Changes to a minibinder against ribulose-phosphate 3-epimerase

The target is ribulose-phosphate 3-epimerase from the Parcubacteria group.

Target sequence: MEIIPAIMPKSIHDLEAQVRRVEKLVNTVQIDVMDGVFVPSADWPYLSDESEQVFNDMVEGNFLFRHIGDVQFEIDLMVANPSLHAPDWALAGAHRIIFHVESLEDGGAIFDELPKDGLKEIGLALNPDTPSEAVVPFIHKIDFIQCMGIAKIGYQGQPFDERVIDKLKDFRRQFPELVLSVDGGVSLETAPRLVGAGANRLVSGSAIWESDDILGTIKQLQRI

Starting binder: RRRRERRRRRRRRLRESIKIYARMMRKLMRILKKLKGLLDDDDDGEDGRYRRDVYRYRIRFILEYMAALEDRIREYERELR

Modelled complex:
């Protein structure tokens, strides 16, 4: 099972520190990017002018994600106007960019416009109460679906939303080869049910970072 | 009347999109100019070769994205005529 630790960085230094703790066990980490507009929380790089300057240097090629650690970076764009931000993350060296269907204001035009050169995957996320039909028109333009397993995104420690289980089963039934990721509510308790429902990737935050044994928890999740 | 109001809202949205794409085009042009300058200034060491390869990937990305934005602008301008 592919396990992706989720990070809500306070700074570039904070991101580096968390990556260093897990990079020997995982191939990919997810950065939960929040702008304080689409969700009430905000994190790096949208916290201050200083934090944005480091990100602007990355966009311009002076410092890249590959210099942070020996992992690939998956960007969960919880921002308003994600089409304005996504190219910057691709230029900074991200491997995967995830758009939330609830944030799309351009009817999915970004999926036709954004070059794939250097960027490996585009993902599309949906909340538990968003019907699967909302993403079906885009399936042929994206590489994977991220099903949110919590109702209140942008916060850690939210309760698992059972609706994600049937959503995974429905996607797997309709699209047998679709790559399915789950973010929110992922733990040692919920993971077996998520895998059994058809998940290929599990994105986990608090269950990993708040555990007594971070590396041990990752290894246990990977064996499911 | 509802048909006219929907057409006016659509036309307003298209004009706003063109403005946004034009602003994005200007930003991409600035980054492109900087990357081309970095290619000219780097030395031939192993670090320099690696950096030049990264800059070339980015230049290609920017050129492809600008072409897609230009096509979108032309499409919207045709609809507004």
């Amino acid at each position: 099972m592919e396990i992706i630790p989720a990070i809500m960085p306070k700074s570039i230094h904070d991101l580096e520190a968390q990556v260093r703790r897990v990079e020997k066990l995982v191939n990919t980490v997810q950065i939960d990017v929040m702008d304080g507009v689409f969700v009430p929380s905000a994190d790096w790089p949208y916290l201050s002018d200083e934090s944005e300057q480091v990100f602007n240097d990355m966009v311009e090629g002076n410092f890249l994600f590959r210099h942070i650690g020996d992992v690939q970076f998956e960007i969960d764009l919880m921002v308003a106007n994600p089409s304005l931000h996504a190219p910057d993350w691709a230029l900074a060296g991200a491997h995967r960019i995830i758009f939330h269907v609830e944030s799309l204001e351009d009817g999915g035009a970004i999926f036709d416009e954004l070059p794939k050169d250097g960027l490996k995957e585009i993902g599309l996320a949906l909340n538990p109460d968003t019907p699967s039909e909302a993403v079906v028109p885009f399936i042929h333009k994206i590489d994977f679906i991220q099903c949110m397993g919590i109702a209140k995104i942008g916060y850690q420690g939210q309760p698992f939303d059972e609706r994600v289980i049937d959503k995974l089963k429905d996607f797997r039934r309709q699209f047998p080869e679709l790559v399915l990721s789950v973010d929110g509510g992922v733990s040692l308790e919920t993971a077996p049910r998520l895998v059994g429902a058809g998940a290929n990737r599990l994105v986990s935050g608090s269950a990993i970072w708040e555990s007594d044994d971070i590396l041990g928890t990752i290894k246990q999740l990977q064996r499911i | 009347r509802r048909r006219r109001e929907r057409r006016r809202r659509r036309r307003r949205r298209l004009r706003e999109s063109i403005k946004i794409y034009a602003r994005m085009m200007r930003k991409l042009m600035r980054i492109l100019k900087k990357l081309k300058g970095l290619l000219d200034d780097d030395d031939d060491g192993e670090d320099g070769r690696y950096r030049r390869d990264v800059y070339r990937y980015r230049i290609r990305f920017i050129l492809e994205y600008m072409a897609a934005l230009e096509d979108r602008i032309r499409e919207y301008e045709r609809e507004l005529r």

All structures and outcomes here are computed predictions, untested by experiment.

1. Glu64→Leu with Arg72→Leu gave a large predicted loss against the starting design, which remained the current lead. Both sat on the binder's second helix, where Glu64 had rested on target Pro115 and Arg72 had formed a salt bridge with target Glu113. Leucine offers that carboxylate no polar partner, a possible cost, but the mutant could not be placed reliably.

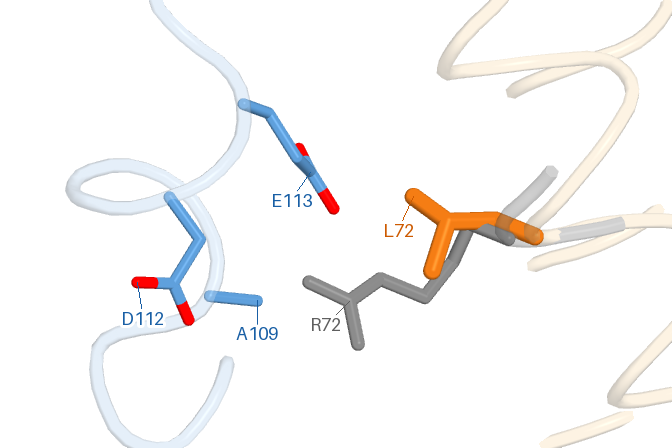
Arg72→Leu overlaid on the earlier pose near target Glu113, with the old side chain gray, the new one orange and target residues blue. These views use one predicted model apiece and draw its polar contacts as dashes; the text follows the consensus of the predictions, so the two can differ.

2. Tyr55→Lys with Arg60→Lys ranked far worse. Tyr55 had only grazed target Gly61, while Arg60 had paired with target Asp117. Lysine preserved the charge at 60, and with no dependable model of the complex, the reason was unclear.

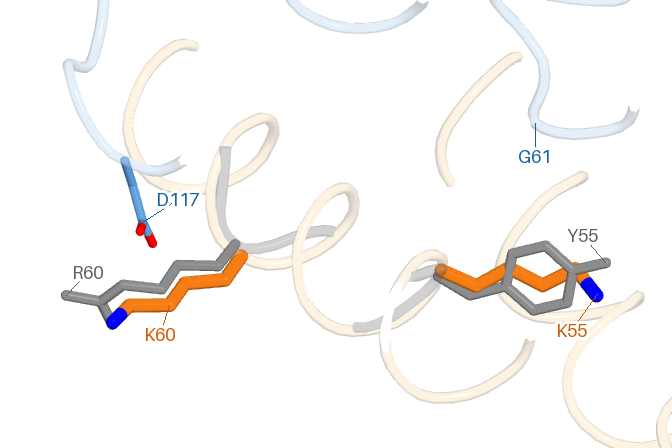
Tyr55→Lys and Arg60→Lys overlaid on the earlier pose, with target Gly61 and Asp117.

3. Arg60→Leu with Arg72→Asn was predicted to be beneficial and became the current lead. Leu60 gave up the salt bridge to target Asp117 and found no lasting partner, while Asn72 replaced the bridge to target Glu113 with a hydrogen bond and packing. Binder Glu64 no longer lay close to the like charge of Asp117, and binder Tyr50 gained contact with target Leu64. Neither bridge was evidently essential, though the gain belonged to the pair of changes.

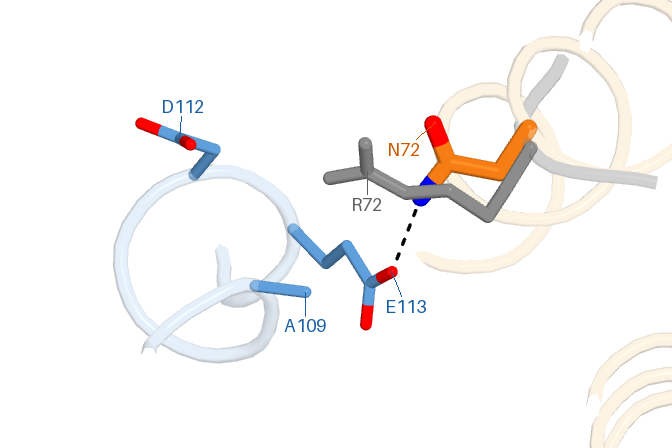
Arg72→Asn beside target Ala109, Asp112 and Glu113.

4. Tyr65→Phe with Leu69→Phe ranked far below the current lead. Tyr65 had lain against target Pro87, Glu113, Leu114 and Pro115, whereas Leu69 had just brushed Glu113. The missing hydroxyl or the extra bulk one turn away may have disturbed this patch, but the mutant's placement was too uncertain to tell.

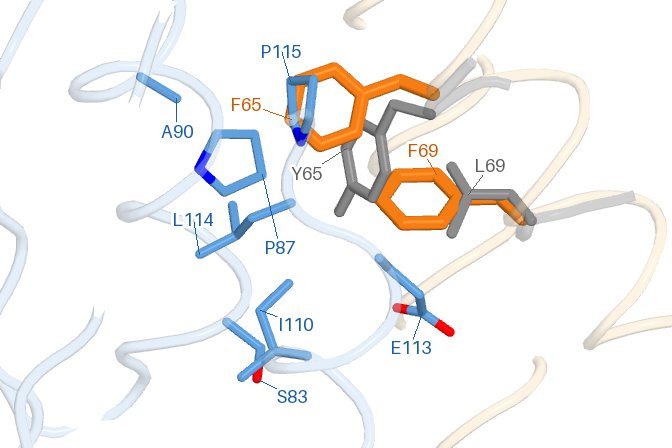
Tyr65→Phe and Leu69→Phe near target Pro87, Glu113, Leu114 and Pro115.

5. Leu38→Val with Ile62→Gln produced a predicted loss, and the binder adopted a different pose. On the first helix, Val38 lost leucine's faint contact with target Glu60 and Asn62. Ile62 had packed against target Leu91, but Gln62 merely skimmed target Leu84. A polar amide was probably a poor substitute in that hydrophobic contact.

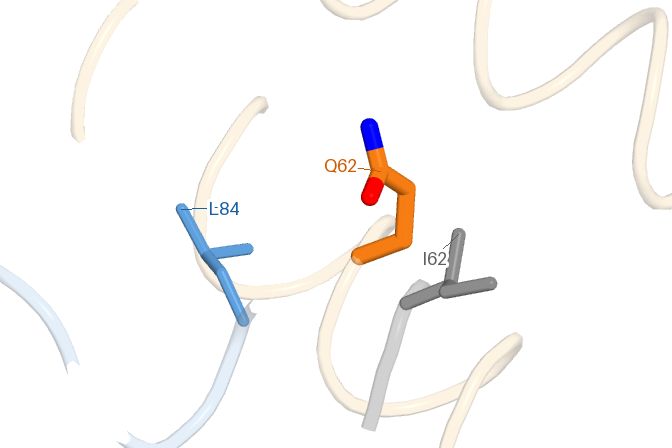
Ile62→Gln near target Leu84, with the old binder overlaid on the new pose.

6. Tyr21→Phe with Tyr65→Val was predicted to be strongly deleterious, and no credible pose emerged. Phenylalanine lacked the hydroxyl for Tyr21's hydrogen bond to target Glu113, and valine was presumably too small to cover the target prolines as Tyr65 had. Either could have been responsible.

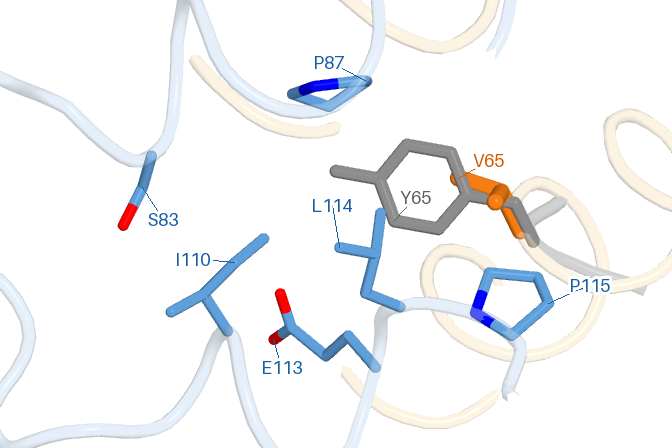
Tyr65→Val overlaid on the earlier pose, with target Pro87, Glu113 and Pro115.

7. Arg58→Asn with Glu64→Asp brought a large predicted loss. Arg58 had hydrogen-bonded to the backbone of target Met58, Val59, Leu91 and Ala92, and Glu64 had leaned on target Pro115. Both replacements were shorter, so lost reach was a plausible cause, although the complex was not reliably modelled.

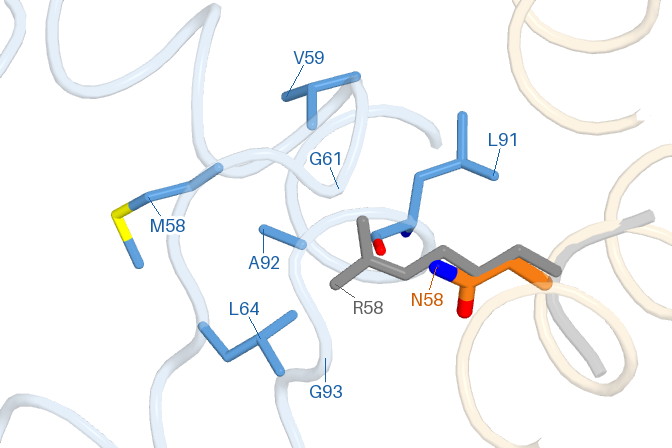
Arg58→Asn overlaid on the earlier pose, with target Met58, Val59, Leu91 and Ala92.

8. Arg51→Met with Tyr65→Phe ranked much worse, with no settled position on the target. Arg51 had made only glancing contacts with target Gly61, Asn62, Leu64 and His67. Phe65 had now appeared in two heavy losses, hinting that the tyrosine hydroxyl mattered, but each time another change accompanied it.

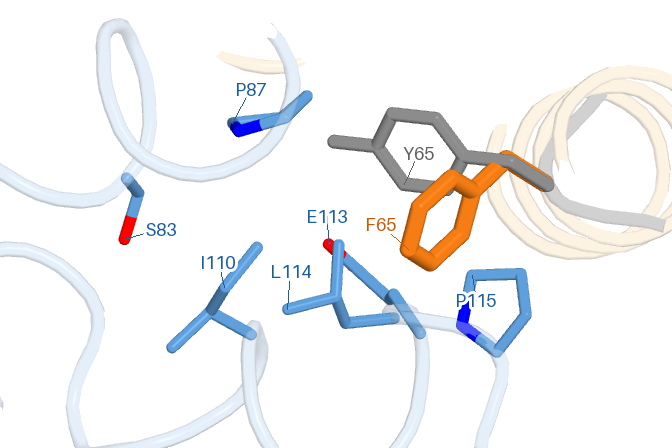
Tyr65→Phe overlaid on the earlier pose, with target Pro87, Glu113, Leu114 and Pro115.

9. Arg58→His with Asn72→Arg was a large predicted loss and left the pose uncertain. The change at 72 restored the starting residue in place of the asparagine bonded to target Glu113. Histidine, shorter than arginine and mostly uncharged, was probably ill suited to the target backbone carbonyls around position 58.

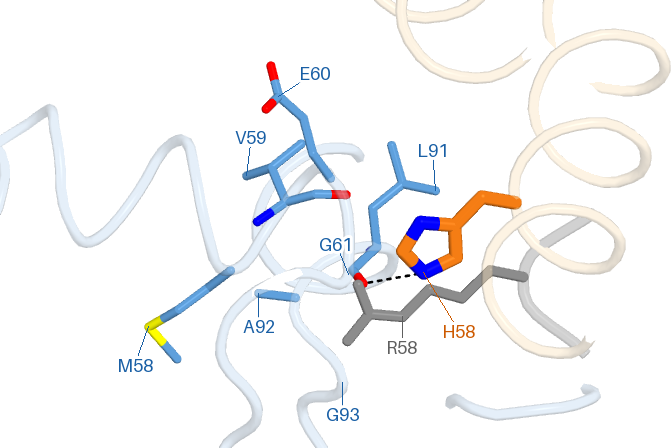
Arg58→His near target Met58, Val59, Leu91 and Ala92.

10. Leu28→Asp with Leu38→Lys ranked far worse, and the binder found no convincing placement. These first-helix leucines had lightly touched the target, Leu28 at Leu91 and Leu38 at Glu60 and Asn62. A carboxylate at 28 would have faced a hydrophobic side chain, and either new charge might have upset the binder's own packing.

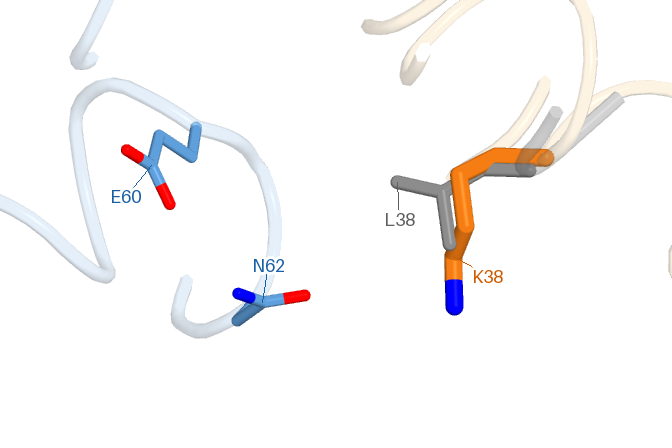
Leu38→Lys overlaid on the earlier pose, with target Glu60 and Asn62.

11. Arg13→Ile, on its own, was predicted to be highly deleterious. This first-helix arginine had made no persistent contact with the target, so the contacts did not explain why the mutant lost a well-defined pose.

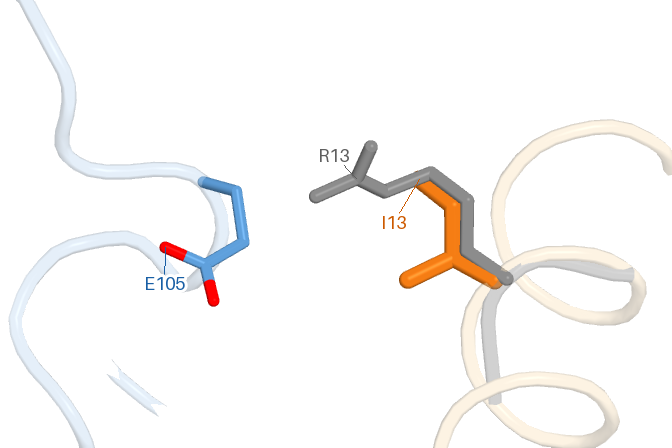
Arg13→Ile overlaid on the earlier pose, with target Glu105.

12. Ile31→Ala with Arg51→Met also ranked far below the current lead, without a trustworthy pose. Ile31 had sat at the fringe of target Val59 and Leu91, and alanine may have left a gap there. Met51 again removed a positive charge beside the target loop at Gly61 and Asn62, and the two effects could not be separated.

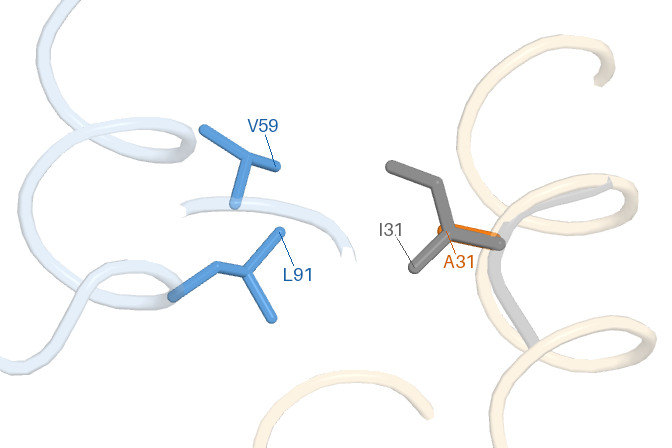
Ile31→Ala overlaid on the earlier pose, with target Val59 and Leu91.

13. Leu38→Ile with Asn72→Asp led to a large predicted loss and an unresolved pose. Leu38 had contributed little direct contact, but Asn72 had hydrogen-bonded to target Glu113. Aspartate exchanged that donor for a negative charge, which would be expected to repel the glutamate.

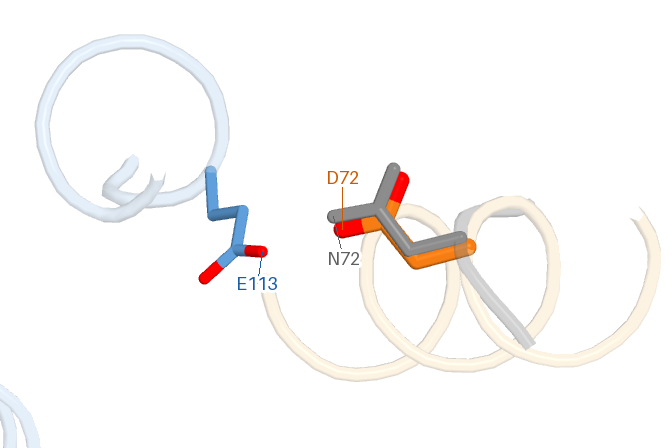
Asn72→Asp overlaid on the earlier pose, with target Glu113.

14. Tyr21→His with Arg51→Leu ranked far worse. His21 still lay against target Glu113 but lacked tyrosine's hydrogen bond, and Leu51 had no stable target contact. The pose shifted: binder Met24, Leu28 and Arg58 gained packing, while binder Tyr50 left target Leu64 and Arg66, and binder Tyr55 left target Gly61. The new contacts apparently did not compensate.

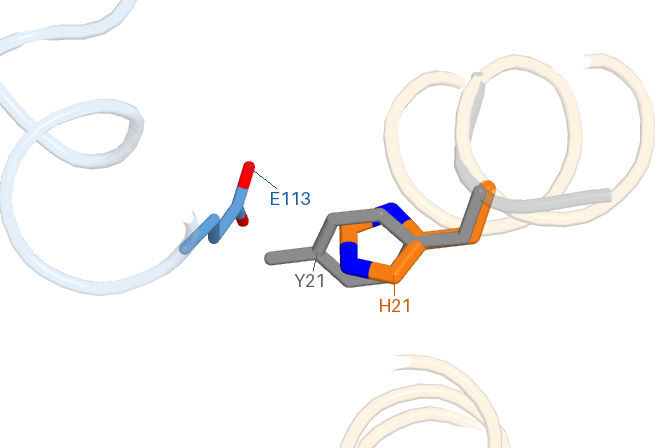
Tyr21→His beside target Glu113, with the old binder overlaid on the new pose.

15. Tyr50→Asp with Arg51→Tyr was predicted to be deleterious. Tyr51 took over Tyr50's packing against target Leu64 and Arg66, while Asp50 held no regular contact. Like charges also came together, binder Arg49 near target Arg66 and binder Glu64 near target Asp117, which may have contributed to the loss.

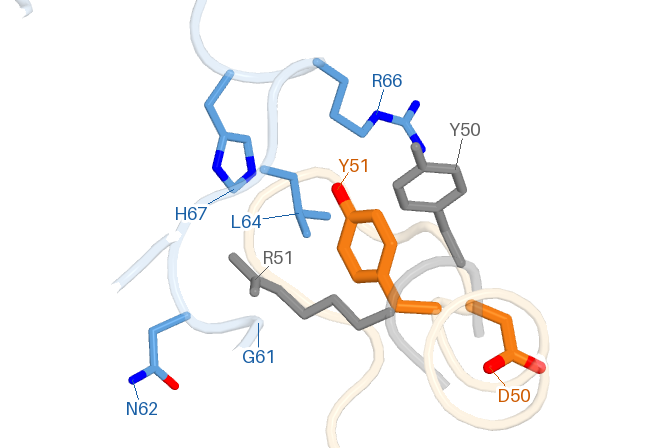
Tyr50→Asp and Arg51→Tyr near target Leu64, Arg66 and His67.

16. Leu28→Tyr gave a predicted gain, and this mutant became the current lead. Where leucine had scarcely reached target Leu91, tyrosine packed against both Pro87 and Leu91 and hydrogen-bonded to target Asp88. A ring with a polar tip seemed well matched to a hydrophobic patch edged by an acid. Binder Val54 also met target Leu64, and binder Tyr57 bonded to the backbone of target Gly118, while binder Tyr50 and Arg58 released target Leu64 and Ala92, respectively.

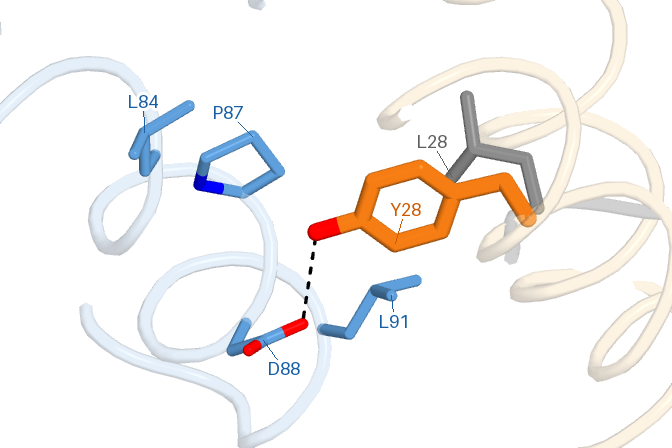
Leu28→Tyr among target Leu84, Pro87, Asp88 and Leu91.

17. Val54→Ile with Arg58→Lys ranked better and was carried forward. The larger Ile54 kept target Leu64 and added target Asn62. Lys58 retained arginine's hydrogen bonds to the backbone of target Val59, Gly61 and Leu91 and added one to Met58, suggesting that a long, positively charged donor was what this site needed. Binder Arg51 and Tyr55 also engaged target Asn62. Neither change was tested alone.

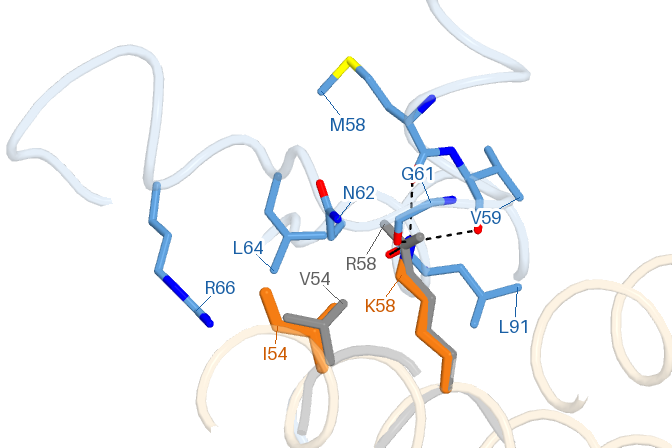
Val54→Ile and Arg58→Lys near target Met58, Val59, Gly61, Asn62, Leu64 and Leu91.

The best design carried Leu28→Tyr, Val54→Ile, Arg58→Lys, Arg60→Leu and Arg72→Asn. It ranked far better than the start, with a confidently predicted interface.

Final binder: RRRRERRRRRRRRLRESIKIYARMMRKYMRILKKLKGLLDDDDDGEDGRYRRDIYRYKILFILEYMAALEDNIREYERELR

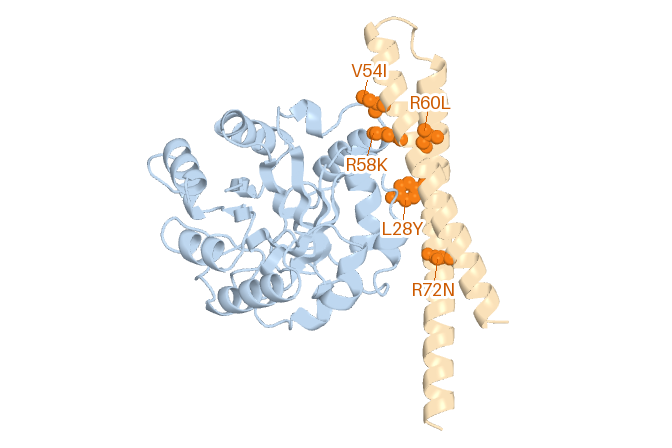
The final complex, with the target pale blue, the binder pale orange and the changed side chains as orange spheres.

The predictions favored covering the target's Pro87, Ala90, Leu91 and Pro115 with aromatic and hydrophobic side chains, here binder Tyr28, Phe61, Ile62 and Tyr65. Tyr28, which also bonded to target Asp88, was the only gain traced to a single change. Binder position 58 suited a long cationic donor to the target backbone, with Ile54 and Tyr55 against target Asn62 nearby. Target Glu113 was served by neutral donors, binder Tyr21 and Asn72, while binder Lys27 paired with target Asp88, and binder Arg30 and Lys34 with target Glu60.

The predictions argued against short side chains at binder position 58, acids at 28 or 72, glutamine at 62, and replacing Tyr21, Arg51 or Tyr65, although all these warnings came from paired changes. Even Arg13→Ile, with no steady target contact at stake, was heavily penalized. The salt bridge to target Asp117 appeared dispensable, and binder Glu64 ended up near that like charge again, though both mutants that replaced it ranked far worse.